The target is an SMI1/KNR4 family protein from Gammaproteobacteria: MEFELSEITQADIDFLHNMSLEEVISWPIDFETNRQTFSETSDVLDMWLGGKKWRETEHHFIQFGQDGCGSLFCLWYYPELKGEPPVVFLGSEGERALVSNSAHDFVMQITSGKVFYDGSWLDPHDEDKDELNWDLLSKKAKSYLGSLCDNPSELTKSAQAKHPDISSWIESNVE

The starting binder is a nanobody, numbered sequentially along its chain: EVQLVESGGGVVQPGGSLRLSCVASRITVSDTTMAWYRQTPGNQRDWLATIFKNGKINYADSVKGRFTVSRDNAKNTVYLQMNSLRPEDTALYYCRDWKNQYWGQGTLVTVSS

Predicted complex (target, then binder):
């Protein structure tokens, strides 16, 4: 069965895809789209979570992106969810984190000029700052969002306060 | 362009062993998640095992305890050691580069009496 994304989530993912194609959110932001259907994401999660045990839950995921190491950014559809699905990070070294309340918050975060690393939003290293085309990034973000995000970490904290803990869920129900 | 070349397939009796290799070019196997899959005719590819960038390994329940993944960074190669082979392990075996979404062409394993 294939999920259909909401119109706003689809628009946000389409925006990220265009930014990815234009290499505006490549290094040092280090994000690219990797759009998977519901069914394709299920196969990815078998691989990522070490089997099919997670499929016995009523939780669903749709991958829309990855970092430069191939870590996953997914929408998380859990049974009690009201509204838009949160964004979770499933890292290539076993990291698991809520990132955003929605794809829209994620767009604000990924276009803020900060880098998502190990569960946190950090400034790029000084030696990498010149590779960030901030003028182009901020112009495109402002055009799409109407404003710029000053503090992506607060959006992550908001998501963590609102949604179940993905790491705890995996430990209790999948591992 | 990335190339993944599987080899080591062949015909083996039940209970036998084979070692498959996946040699990569134009990528470094330690910079991406690498995975092994198999496919029987008319079916989707089944995930078997994954080796993550940091060396962590996950196995599907159907092969856990019988199959072992390893990686040799100097040879840019991922291996699948298959022991205690059963007729139901007969399939075309593929490796996959998750980061770049590339697949190999596959190597055939036939387990028959």
């Amino acid at each position: 069965m294939e999920f259909e994304l909401s119109e706003i989530t689809q628009a946000d993912i389409d925006f990220l895809h265009n930014m990815s194609l234009e290499e505006v959110i490549s290094w040092p932001i280090d994000f690219e789209t990797n759009r998977q259907t519901f069914s394709e994401t299920s196969d990815v999660l078998d691989m990522w979570l070490g089997g099919k045990k997670w499929r016995e839950t009523e939780h669903h995921f749709i991958q829309f992106g990855q970092d430069g190491c191939g870590s996953l950014f997914c929408l998380w559809y859990y049974p009690e969810l009201k509204g838009e699905p949160p964004v979770v990070f499933l890292g290539s070294e076993g990291e698991r984190a809520l990132v955003s309340n929605s794809a829209h918050d994620f767009v604000m975060q990924i276009t803020s000029g900060k880098v998502f690393y190990d569960g946190s939003w950090l400034d790029p290293h000084d030696e990498d700052k010149d590779e960030l085309n901030w003028d182009l990034l901020s112009k495109k973000a402002k055009s799409y969002l109407g404003s710029l995000c000053d503090n992506p970490s607060e959006l992550t904290k908001s998501a963590q306060a609102k949604h179940p803990d993905i790491s705890s869920w995996i430990e209790s129900n999948v591992e | 362009e990335v190339q993944l070349v599987e080899s080591g397939g062949g015909v083996v009796q039940p209970g036998g062993s084979l070692r498959l290799s996946c040699v990569a070019s134009r990528i470094t196997v330690s910079d991406t998640t690498m995975a092994w899959y198999r496919q029987t005719p008319g079916n989707q590819r089944d995930w078997l095992a994954t080796i993550f960038k940091n060396g962590k390994i996950n196995y599907a329940d159907s092969v856990k305890g019988r199959f072992t993944v390893s990686r040799d960074n100097a040879k840019n190669t991922v291996y699948l050691q298959m022991n205690s082979l059963r007729p139901e392990d007969t399939a075309l075996y593929y490796c996959r580069d998750w980061k770049n979404q590339y697949w190999g062409q596959g190597t055939l394993v036939t387990v028959s009496s």

Every structure and binding effect described here is predicted by computation, not measured.

Q: Consider T50F and K53R in the binder's CDR2, where T50 rests against target M47 and K53 against target C69. Is the pair predicted to raise, lower or preserve binding?

A: It raises predicted binding greatly, making this mutant the best design so far. F50 touches target M47 and W48. R53 keeps the C69 contact, hydrogen-bonds with target S92 and forms a salt bridge with target E93, while binder F52 gains contact with target E93 and G94. Both the added hydrophobic cover and the polar bonds may help, but their shares cannot be separated.

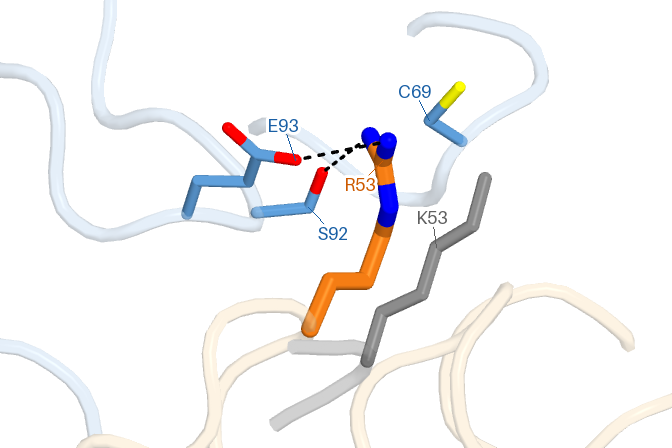
K53R beside target C69, S92 and E93, with the old side chain gray, the new one orange and target residues blue. Here and below, any dashes link polar atoms that lie close in one sampled model; some don't hold up in repeat predictions, and the text doesn't count them.

Q: Binder K99, in CDR3, lies against target C69. In the computational model, does K99M tighten or loosen the complex?

A: Neither; the modelled complex is about as tight, and K99 stays. Methionine touches target C69 and G70, suggesting that an uncharged chain can stand in for lysine here.

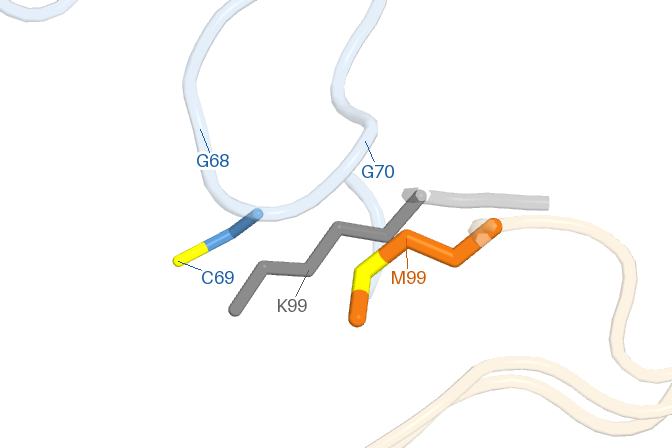
K99M beside target G68, C69 and G70.

Q: Binder T33, in CDR1, touches target S92. True or false: T33V strengthens predicted binding.

A: True, predicted binding improves, and V33 is carried forward. Valine also touches target S92, so the contacts do not explain the gain. Replacing a hydroxyl with a methyl may suit a partly buried position.

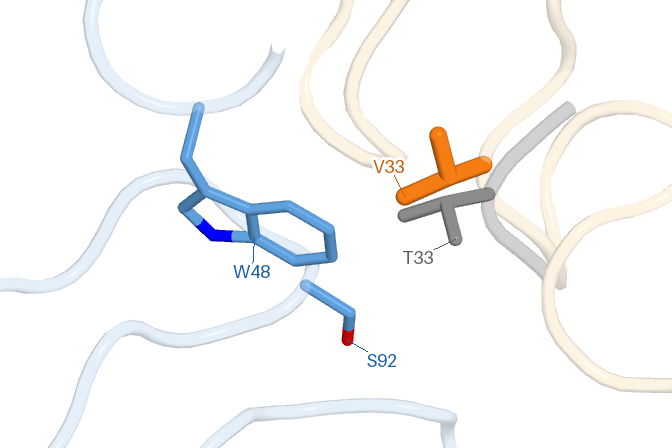
T33V beside target W48 and S92.

Q: Binder F50 touches target M47 and W48. Binder W98, in CDR3, contacts both, along with target V44 and G70, and hydrogen-bonds to the G70 backbone. Does predicted binding rise after F50S with W98V?

A: No, it falls sharply in the model, and neither substitution is kept. S50 only grazes target M47, while V98 retains M47 and W48 but loses V44 and G70. Removing two aromatic rings probably leaves this hydrophobic patch poorly covered, though this mutant alone cannot show which loss matters.

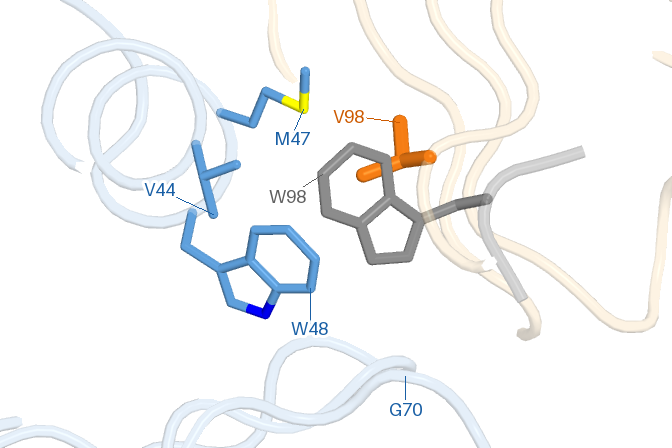
W98V beside target V44, M47, W48 and G70.

Q: Consider R53N with N58T in CDR2. Binder R53 bonds with target S92 and E93, while binder N58 hydrogen-bonds to the backbone of target M47 and W48 and touches G50. Does the pair raise, lower or preserve modelled binding?

A: It lowers modelled binding greatly and is discarded. The mutant cannot be placed reliably on the target, so its contacts are unknown. The shorter side chains may fail to reach their polar partners, and either could be responsible.

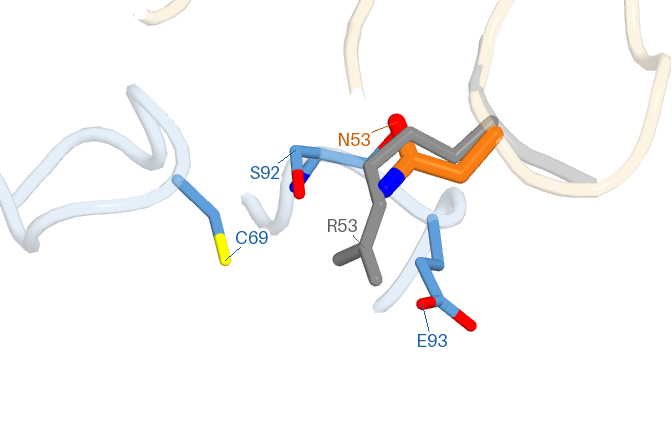
R53N with target C69, S92 and E93.

Q: Binder N58 bonds to the backbone of target M47 and W48, and binder K99 touches target C69. In the model, does N58L with K99M tighten or loosen the complex?

A: It loosens the modelled complex greatly, and both substitutions are dropped. No dependable binding arrangement emerges. Because K99M alone makes little difference in an earlier design, N58L is the likelier cause: leucine resembles asparagine in size, but its side chain cannot form hydrogen bonds.

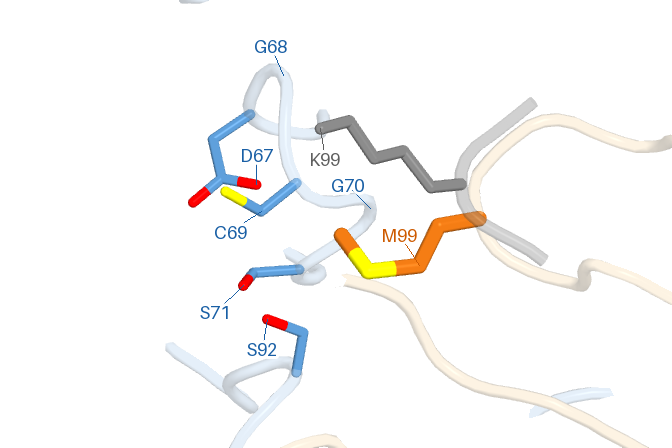
K99M, with the mutant laid onto the earlier design's pose, near target G68, C69, G70 and S92.

Q: In CDR2, binder N54 touches target E93 and hydrogen-bonds to its backbone, while binder Y59 brushes target G50 and G51. True or false: N54F with Y59F strengthens predicted binding.

A: False; predicted binding gets much weaker, and neither is kept. F54 still touches target E93 but loses the hydrogen bond, and F59 brushes only target G50. Trading a polar bond for a nonpolar ring beside an acidic residue may be costly, although the missing tyrosine hydroxyl could also matter.

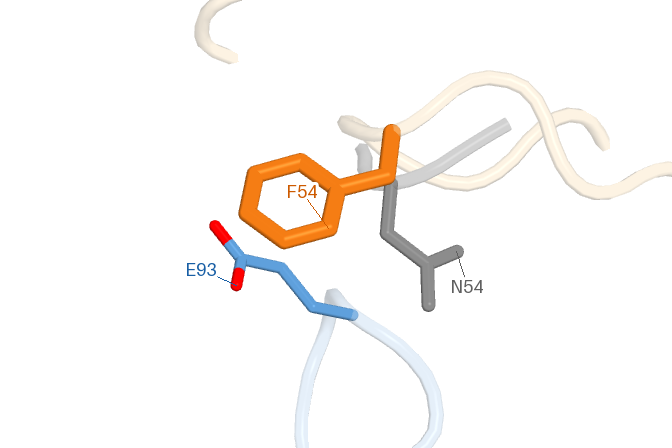
N54F beside target E93.

Q: Binder W98 spans target V44, M47, W48 and G70, bonding to the G70 backbone. Does computed binding rise after W98V alone?

A: No, computed binding stays about flat, and the best design so far is unchanged. V98 touches only target M47, while binder K99 picks up target G70. The tryptophan's broad contacts appear dispensable, which points to F50S, alone or combined with W98V, as the source of that earlier pair's loss.

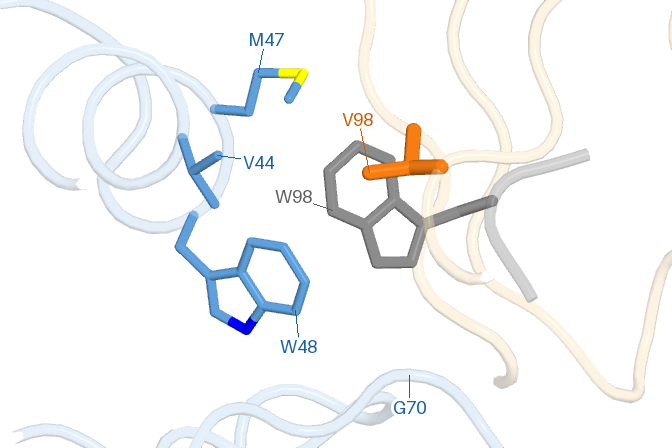
W98V with target V44, M47, W48 and G70.

Q: Consider I57Q, at a binder CDR2 position with no lasting target contact. Is it predicted to raise, lower or preserve binding?

A: It raises predicted binding, and Q57 joins the best design so far. Glutamine makes no lasting contact either, though binder D61 gains a hydrogen bond to the backbone of target K52. That bond also appears with K99M without benefit, so the contacts offer no clear explanation.

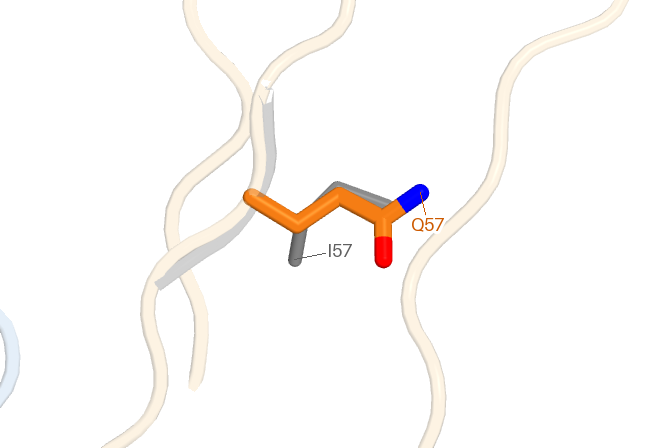
I57Q, with no target residue close enough to draw.

Q: Binder N58 bonds to the backbone of target M47 and W48, and binder Y59 skims target G50 and G51. In the model, does N58R with Y59S tighten or loosen the complex?

A: It loosens the modelled complex greatly, and the pair is set aside. R58 keeps the bond to target W48 and gains a salt bridge with target E175, but loses the M47 bond and approaches the positive target R96. S59 skims target G50, and binder F50 and F52 both lose target W48. The long arginine may disturb the fit, though removing the tyrosine ring could contribute.

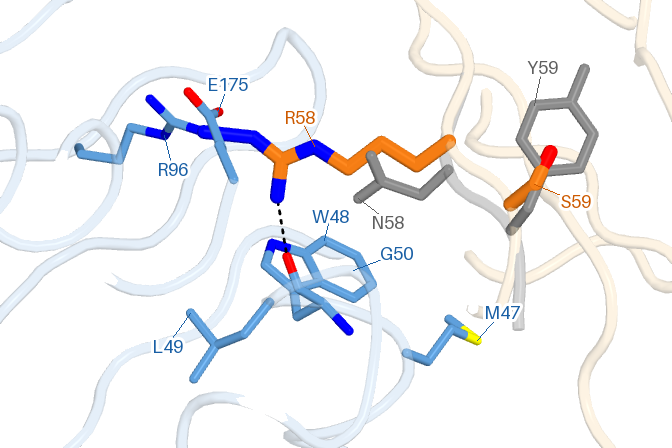
N58R and Y59S near target M47, W48, G50, R96 and E175.

Q: Binder D31, in CDR1, has no consistent contact with the target. True or false: D31L strengthens predicted binding.

A: False; predicted binding gets weaker, and this mutant is not kept. L31 also makes no consistent contact, and binder K99 gains target G70. Neither observation explains the decline.

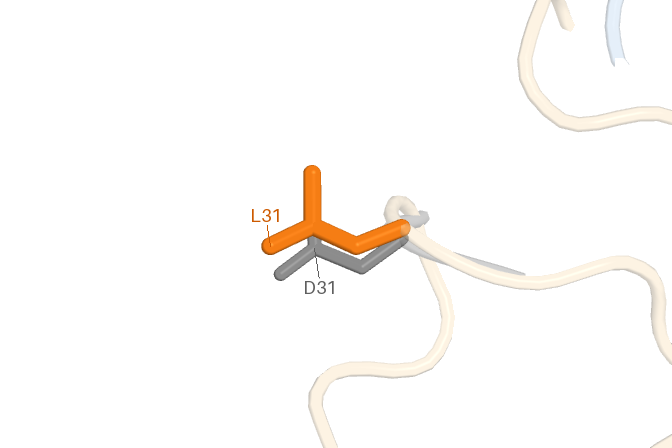
D31L, with no target residue near enough to show.

Q: Binder D31 has no regular target partner, while binder W98 contacts target V44, M47, W48 and G70. Does predicted binding rise after D31L with W98V?

A: Yes, it rises in the model, and both are carried forward. L31 grazes target C69, and V98 touches only target M47. Binder V33 gains target W48, while binder K99 forms a salt bridge with target E32 and a backbone hydrogen bond to target Q66. Neither substitution helps when tried alone, so the benefit seems to depend on the combination, perhaps through a shift in how the loops sit.

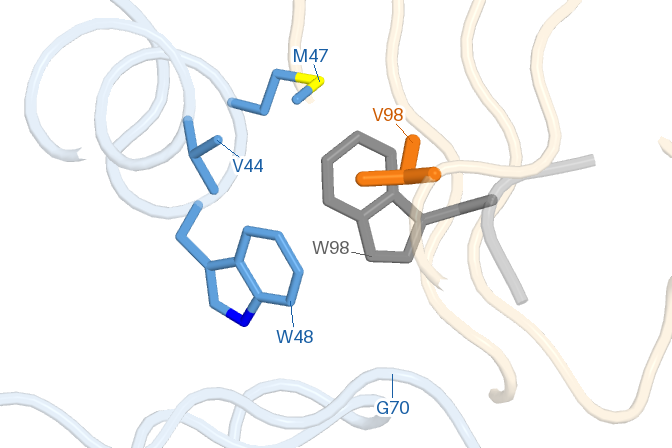
W98V near target V44, M47, W48 and G70.

Q: Consider L31F, where the binder's leucine lightly touches target C69. Does it raise, lower or preserve computed binding?

A: It roughly preserves computed binding, and L31 stays. Phenylalanine makes the same faint contact, and binder K99 loses its backbone bond to target Q66. A larger ring seems to add little at this edge of the interface.

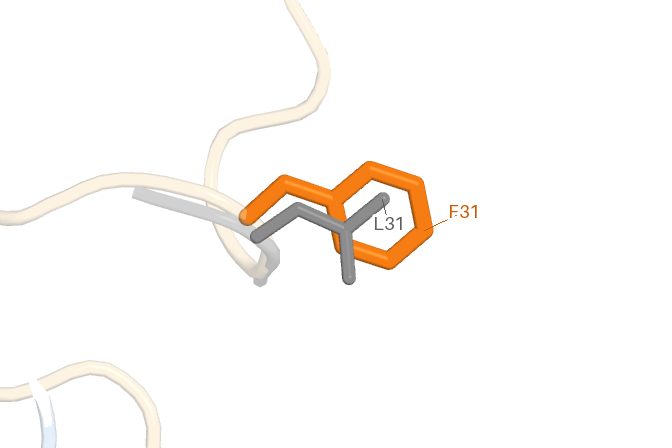
L31F, with no target residue close enough to draw.

Q: Binder V98 sits against target M47. In the computational model, does V98I tighten or loosen the complex?

A: It loosens the modelled complex greatly, so V98 remains. Isoleucine reaches target V44, M47 and W48, while binder K99 stops resting against target Q66. Size alone is an unlikely explanation, since earlier designs tolerate tryptophan. Isoleucine's particular shape may displace the neighbouring lysine in this version of the loop.

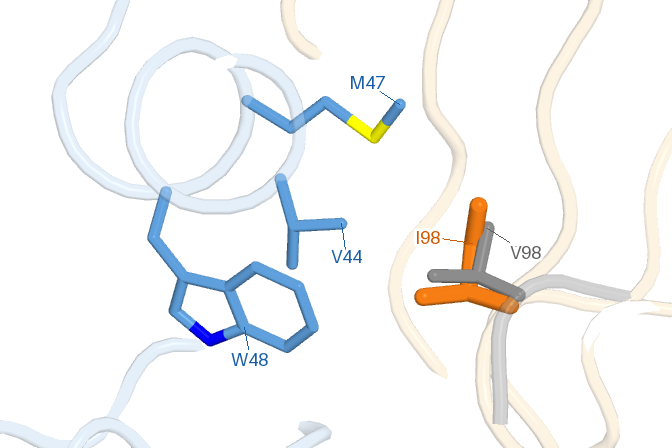
V98I beside target V44, M47 and W48.

Q: Binder L31 grazes target C69, and binder N54 touches target E93 and bonds to its backbone. True or false: L31V with N54Q strengthens predicted binding.

A: False; predicted binding gets weaker, and neither is kept. V31 brushes target G68 and C69, and Q54 retains both interactions with target E93. Binder K99 loses its backbone bond to target Q66, but L31F loses it without penalty, so the cause is unclear.

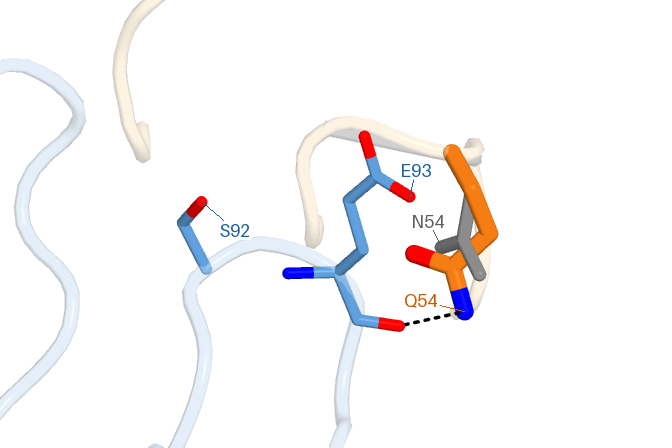
N54Q beside target S92 and E93.

The best design overall carries D31L, T33V, T50F, K53R, I57Q and W98V, and is predicted to bind far better than the start, with a confidently modelled interface: EVQLVESGGGVVQPGGSLRLSCVASRITVSLTVMAWYRQTPGNQRDWLAFIFRNGKQNYADSVKGRFTVSRDNAKNTVYLQMNSLRPEDTALYYCRDVKNQYWGQGTLVTVSS

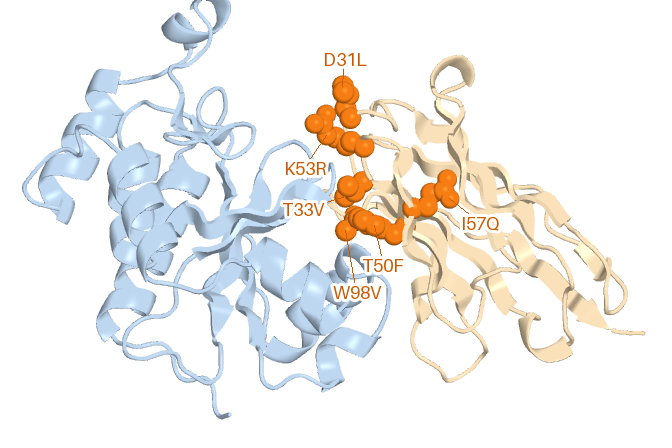
The whole final complex, with the target pale blue, the binder pale orange and side chains that differ from the start as orange spheres.

The predictions favor a binder that covers target M47 and W48 with hydrophobic side chains. Aromatic F50, F52 and framework W47 provide that cover, together with the smaller V33 and V98, although binder positions 47 and 52 are never varied.

Around that patch, they favor polar side chains of suitable reach. Binder R53 engages target S92 and E93, binder N54 bonds to the backbone of target E93, and binder N58 to that of target M47 and W48. Binder K99 pairs with target E32 and lies along target Q66 and G68 to G70, though methionine serves about as well before that salt bridge forms. Outside the main contacts, the model prefers glutamine to isoleucine at binder position 57, and leucine to aspartate at 31 only alongside V98.

The predictions argue against V98I in the binder, and against the paired substitutions that shrink F50 or replace R53, N54, N58 or Y59, where individual blame is less certain. Extra contacts or a new salt bridge do not by themselves mean stronger predicted binding to this target.